Fitting a nanobody to a DUF2249 domain-containing protein

How does a binder cover a surface where oily side chains lie among acids and bases? Burying the former is favorable, but stripping water from the latter has a cost. This site, on a DUF2249 domain-containing protein from Campylobacterota, poses that problem to a nanobody. All structures and outcomes here are computed rather than measured, and real binding may differ.

Target sequence: MSEFTKIDLDARALEHPKPLEQAIRALRELNDENYLYMLHRKNPIPFIDLASEQGFQTLSREDETGNWHILIAKNPSVTLEELLRV

Starting nanobody: QVQLVESGGGLVQAGGSLRLSCAASGFTLIILASAWFRRAPGKEREFVAAILISSGTAYYADSVKGRFTISRDHAKNTVSLQMNSLRPEDTAVYYCAATTLDDVNFDNGGDYLYWGQGTRVTVSA

Structure prediction before any mutation:
């Protein structure tokens, strides 16, 4: 059972600059008790690069319909693969 | 008033070197990636190099790999392109591009939201 709180961000219908604004806000809200789960139509490599350089764990995976799932966590004890829903 | 300004273009003989610079100003959003594109006379614009601003990870077109180096300087808010072993086919107007998009495709010019005016590079035989 996961003990971490999910921050959901569905960016697929959002227009620039809202996906980036909301994603950056979510990064600022990350702590040892939560994680970000983002849905996107493309793999947001520049955003993942930003998060990784700040020391966060990151995982991204394309699902069977072409949507991207991006998980980011501050706590190094989080196993992101176990939180993935693809 | 968001602005990208290129500098460093000029005339150089084949085998020579030039360093292009791109200075960014007026941005209220974080620039996540920057790139250089070029347009040769009579040809379509083509990708040259891109850089992820946070990590400094770089990507290059095959035609320039090993000869050109893209780099960034956070403190000066600049991106540079060091061009070595220049050839006549490198002659073009070089454009700096930048994006605040989180999902840019590095070699797709349509994903870059901001563009400079271009700087001309001429490589003589």
């Amino acid at each position: 059972m996961s003990e971490f709180t999910k921050i959901d961000l569905d960016a697929r219908a959002l227009e620039h600059p809202k996906p980036l604004e909301q994603a950056i806000r979510a990064l600022r809200e990350l702590n040892d008790e939560n994680y970000l789960y983002m849905l996107h139509r493309k793999n947001p490599i520049p955003f993942i690069d930003l998060a990784s350089e700040q020391g966060f764990q990151t995982l991204s995976r394309e699902d069977e319909t072409g949507n991207w799932h991006i998980l980011i966590a501050k706590n190094p004890s989080v196993t992101l693969e176990e939180l993935l829903r693809v | 008033q968001v602005q990208l300004v290129e500098s460093g273009g000029g005339l150089v003989q084949a085998g020579g070197s030039l360093r292009l610079s791109c200075a960014a100003s007026g941005f209220t959003l974080i620039i996540l990636a920057s790139a250089w594109f070029r347009r040769a006379p009579g040809k379509e614009r083509e990708f040259v190099a891109a850089i992820l601003i946070s990590s400094g990870t770089a990507y290059y077109a095959d035609s320039v790999k090993g000869r050109f180096t893209i780099s960034r300087d956070h403190a000066k808010n600049t991106v540079s392109l060091q061009m070595n072993s220049l050839r006549p086919e490198d002659t073009a107007v070089y454009y700096c591009a930048a994006t605040t998009l989180d999902d840019v495709n590095f070699d797709n010019g349509g994903d870059y939201l901001y563009w400079g005016q271009g700087t001309r590079v001429t490589v003589s035989a």

Numbering is sequential along each chain, not by an antibody scheme. The nanobody's binding loops are CDR1, CDR2 and CDR3. Each candidate is compared with the baseline, the best design so far.

Would L52I, changing a CDR2 leucine that rests on the target's P46 and D49, be a step backward? Yes, predicted binding worsens. No reliable bound arrangement emerges, but isoleucine's branch near the backbone may fit poorly here.

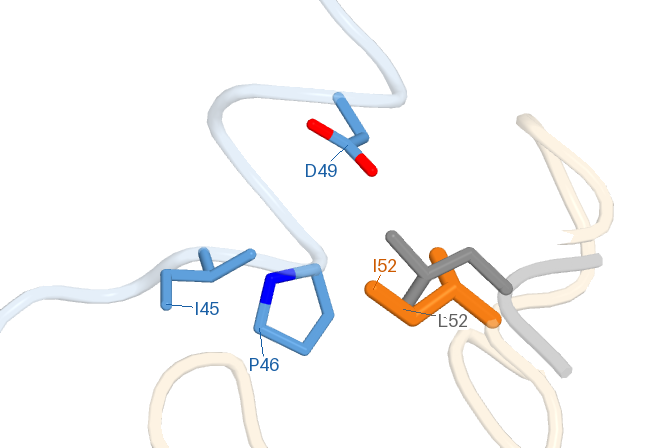
L52I beside target I45, P46 and D49, with the old side chain gray, the new one orange and target residues blue. In every panel, a dashed line is a polar contact in that particular model; the text goes by what most predictions agree on, which may be fewer bonds.

F106 in CDR3 only grazes the target's I45. Does F106R impair binding? Yes, modelled binding is impaired. The nanobody's placement becomes uncertain, and so faint an original contact does not explain the loss.

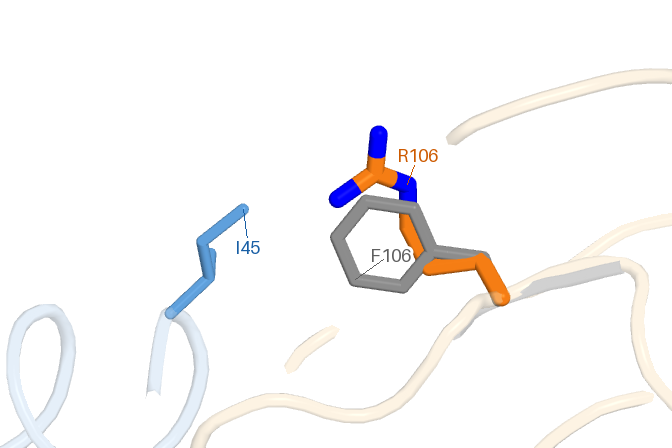
F106R overlaid on the earlier design's pose, near target I45.

D103 in CDR3 lies against the target's H40, K42 and P44, with a backbone hydrogen bond to K42. D103R: keep or toss? Toss; predicted binding is far worse. No convincing complex forms in the model, possibly because a long, positive arginine is unwelcome beside the target's lysine.

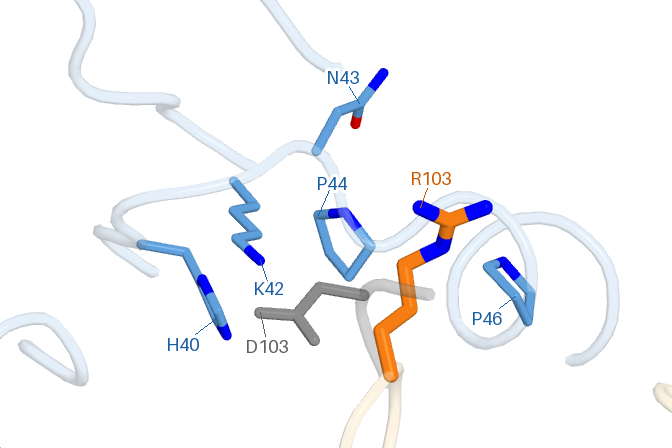
D103R among target H40, K42, N43, P44 and P46.

I30 in CDR1 brushes the target's L20, while S54 in CDR2 meets its D49, L50 and E53. Suppose I30P and S54A were both present: would the nanobody become a poorer binder? No, a better one by prediction, and both enter the baseline. P30 settles against target L20 and I24 and A54 retains serine's neighbors, although D103's backbone hydrogen bond and the binder's D111 salt bridge, both to target K42, disappear. Better nonpolar packing may be responsible, but neither replacement can be credited alone.

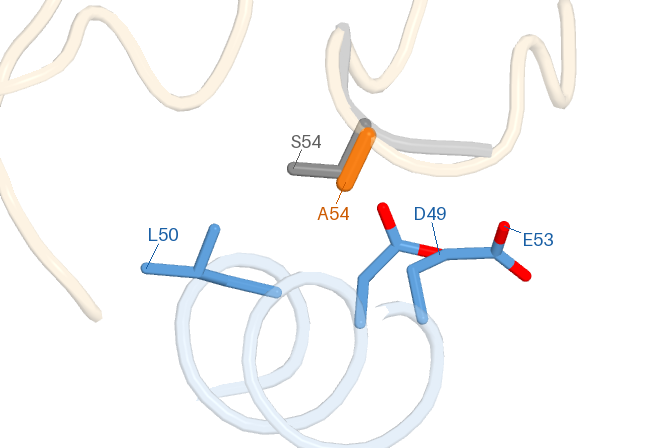
S54A against target D49, L50 and E53.

N105 in CDR3 has no lasting contact with the target. Is binding preserved in the N105D variant? Preserved and improved, the model predicts, so this becomes the baseline. D105 forms a salt bridge with target K42, and the bonds from D103 and D111 to that lysine return. Adding negative charge with little change in shape probably helps organize the loop around K42.

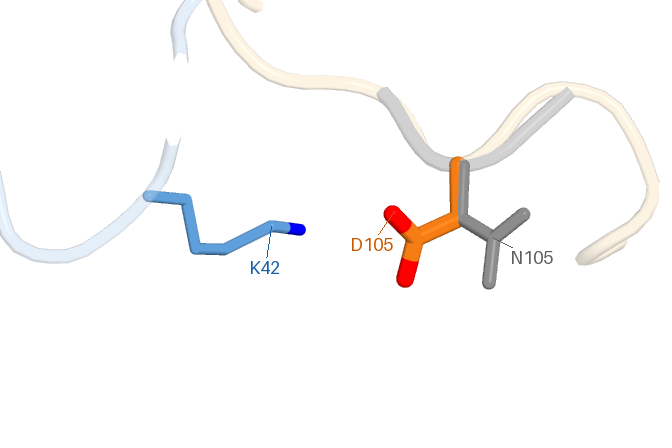
N105D beside target K42.

Imagine a candidate differing from the baseline only by L113N, where a CDR3 leucine leans on the target's H16. How would its affinity compare? Predicted affinity is lower. N113 finds no steady partner and P30 leaves target L20, though F106 gains contact with target I45. A polar amide seems a poor substitute for leucine against the histidine ring.

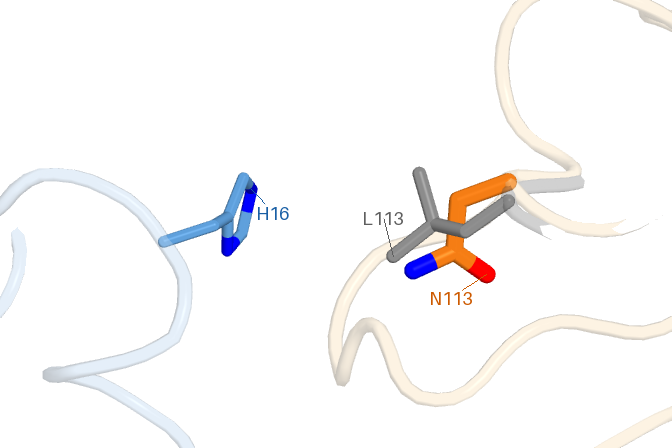
L113N near target H16.

Would L101A, shortening another CDR3 leucine that touches the target's H16, be a step backward? No, computed binding more or less stands still, and the baseline keeps leucine. A101 just skims target H16 and P46, D103 loses its H40 packing and K42 hydrogen bond, and D105 loses its salt bridge. The contacts do not explain why this costs so little.

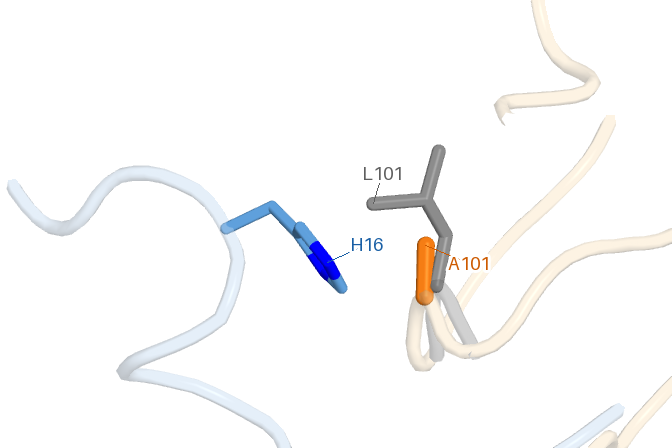
L101A near target H16.

V104 in CDR3 now makes only glancing contact with the target's P46. Does V104F impair binding? Yes, severely, according to the prediction. F104 does press against P46, but the binder's L52 loses that proline and D111 loses its salt bridge. The bulky ring probably gains its contact by displacing other parts of the interface.

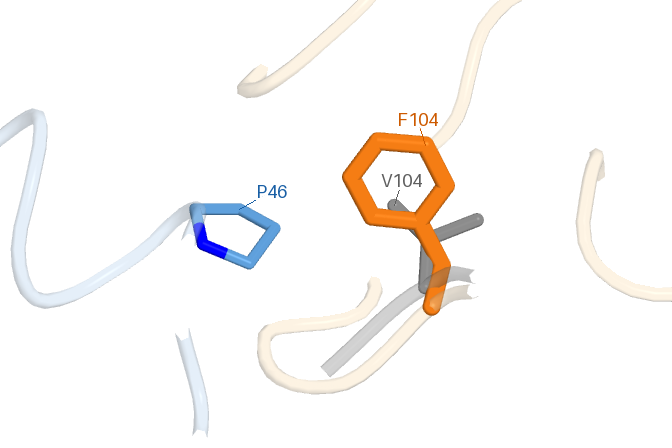
V104F beside target P46.

In the baseline, L29 of CDR1 sits against the target's L20 and E21. L29D: keep or toss? Toss; modelled binding falls sharply. D29 holds no stable contact, P30 and L113 slip off target L20 and H16 respectively, and D103 loses its backbone hydrogen bond, although F106 reaches target I45. An acid likely suits neither the oily leucine nor the negative glutamate opposite.

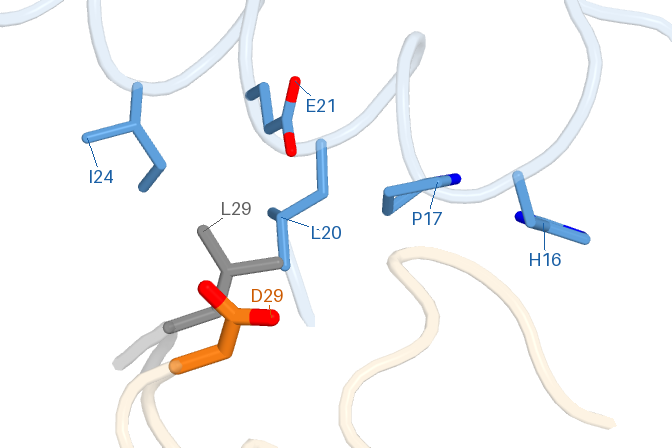
L29D with target H16, P17, L20, E21 and I24.

Suppose L52Y replaced the CDR2 leucine lying on the target's P46 and D49. Would the nanobody become a poorer binder? No, it is expected to be a better one, and the baseline takes the tyrosine. Y52 keeps both contacts and adds target I45. A broad, flat ring plausibly covers this stretch of helix better than leucine or isoleucine can.

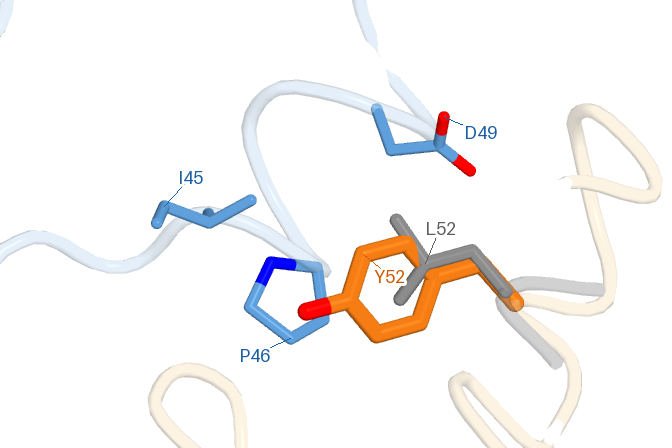
L52Y against target I45, P46 and D49.

L32 in CDR1 nestles among the target's L20, P46 and L50. Is binding preserved in the L32G variant? No, predicted binding is greatly reduced. The model offers no dependable placement, but removing the side chain presumably leaves a hydrophobic gap where leucine spans two target helices.

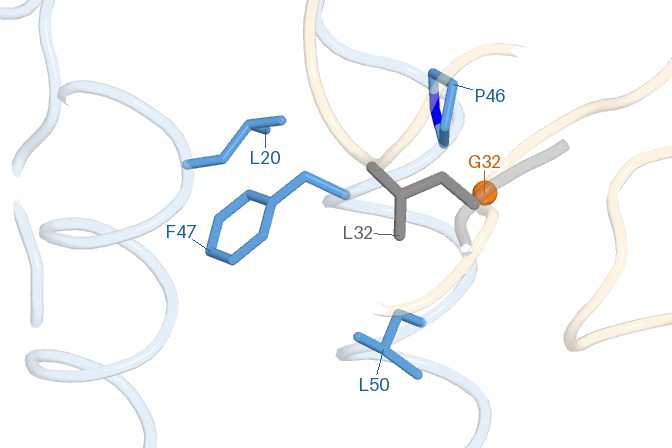
L32G among target L20, P46, F47 and L50.

S55 in CDR2 hydrogen-bonds to the target's D49 through both backbone and side chain, and touches its E53. Imagine the baseline with only S55G added: how would affinity compare? Computed affinity is lower. G55 scarcely reaches D49, while the binder's L32, Y52 and A54 lose their respective contacts with L50, D49 and E53. Serine's hydroxyl appears to help hold the loop against the helix.

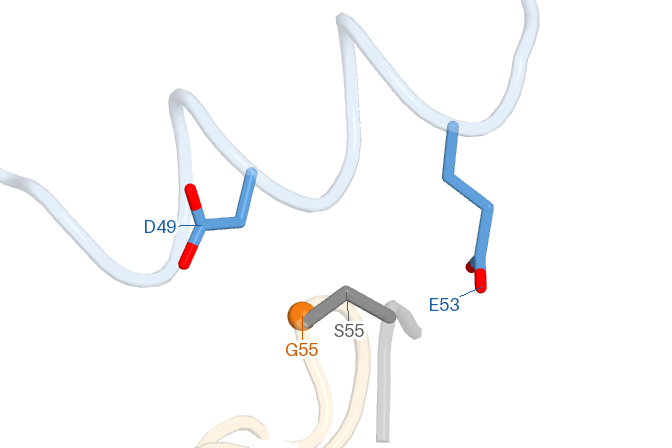
S55G beside target D49 and E53.

Would D103L, replacing the CDR3 aspartate beside the target's H40, K42 and P44, be a step backward? Yes, a large one for predicted binding. Leucine touches the same three residues, but the backbone hydrogen bond and both salt bridges to K42 vanish, as does a backbone bond between binder D102 and target F47. Since arginine also fares badly, this position probably needs aspartate's charge or compact polar shape.

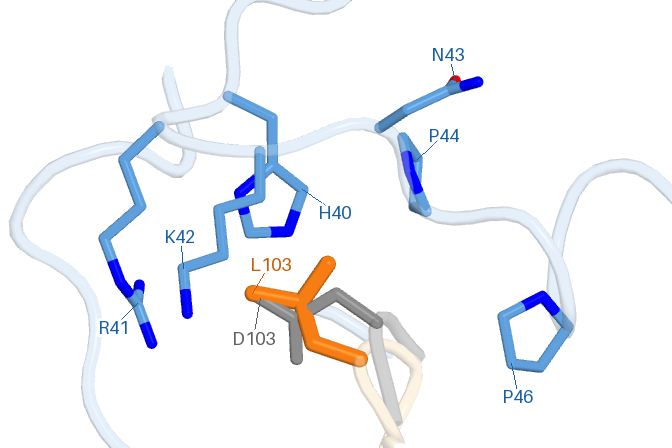
D103L among target H40, K42, P44 and their neighbors.

Y52 in CDR2 covers the target's I45, P46 and D49. Does Y52F, which removes its hydroxyl, impair binding? No; modelled binding is left intact, and tyrosine stays in the baseline. F52 meets the same residues, suggesting that the ring supplies the advantage over leucine.

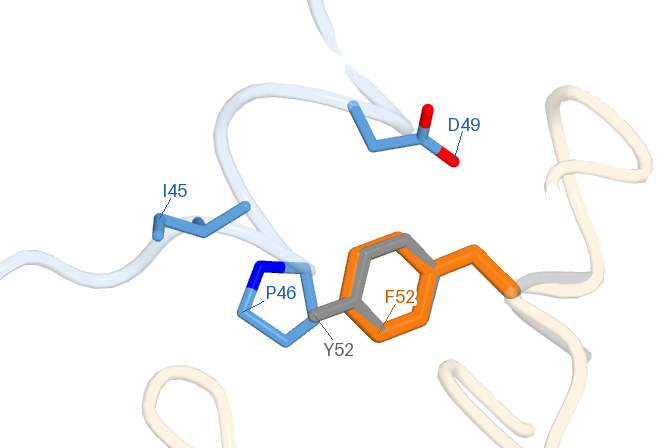
Y52F against target I45, P46 and D49.

A54 in CDR2 tucks against the target's D49, L50 and E53. A54R: keep or toss? Toss; binding is predicted to worsen. R54 keeps those neighbors and adds a salt bridge to E53, and P30 reaches target L50. However, L32 loses L50, and target D49 loses both Y52's packing and S55's backbone hydrogen bond. Making room for arginine seemingly costs more than the charge pair returns.

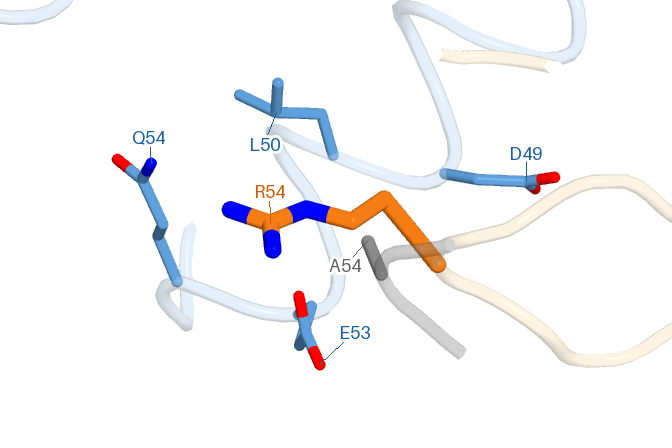
A54R with the target's D49, L50, E53 and Q54.

Suppose S55E replaced the CDR2 serine that bonds to the target's D49 and rests on its E53. Would the nanobody become a poorer binder? Yes, a far poorer one by prediction. Its bound position cannot be trusted, but glutamate would likely forfeit the hydroxyl's bond, as glycine does, and also repel the two target acids.

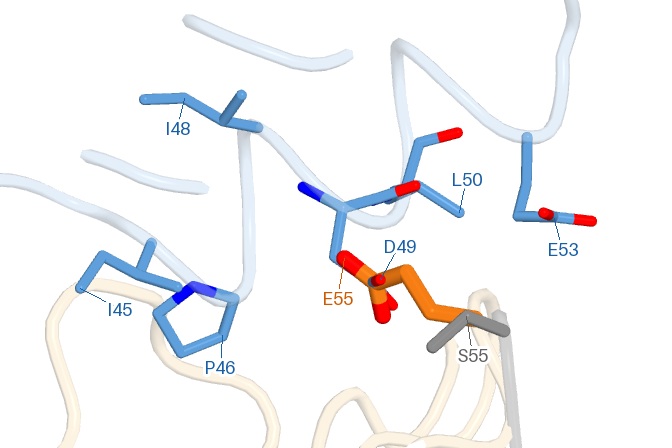
S55E overlaid on the earlier design's pose, near target D49, L50, E53 and their neighbors.

The best design overall carries I30P, L52Y, S54A and N105D. It is predicted to bind far better than the start, with moderate confidence in its modelled interface.

Final nanobody: QVQLVESGGGLVQAGGSLRLSCAASGFTLPILASAWFRRAPGKEREFVAAIYIASGTAYYADSVKGRFTISRDHAKNTVSLQMNSLRPEDTAVYYCAATTLDDVDFDNGGDYLYWGQGTRVTVSA

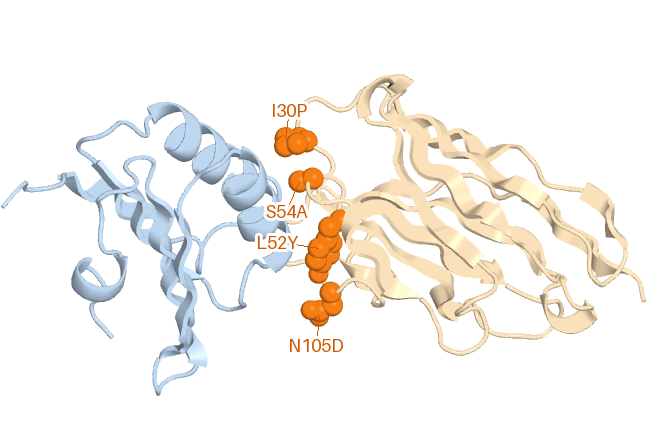
The whole final complex, with the target pale blue, the binder pale orange and side chains that differ from the start as orange spheres.

What, then, does this target want from a binder? The predictions favor nonpolar cover for its helices: leucines at binder positions 29 and 32 around target L20, and an aromatic ring at 52 over target I45 and P46. Leucine at 113 is preferred to asparagine against target H16, whereas 101 tolerates alanine. Proline at 30 and alanine at 54 are supported only as a pair.

For polar contacts, the predictions favor serine at binder position 55 facing target D49, and aspartates at 103 and 105 around target K42. The binder's D102 and D111 also make modelled bonds, though neither is tested by replacement. The predictions argue against acids at 29 or 55, glycine at 32 or 55, isoleucine at 52, leucine at 103, phenylalanine at 104, and arginine at 54, 103 or 106. A new contact, even a salt bridge, appears worth little if it unseats its neighbors.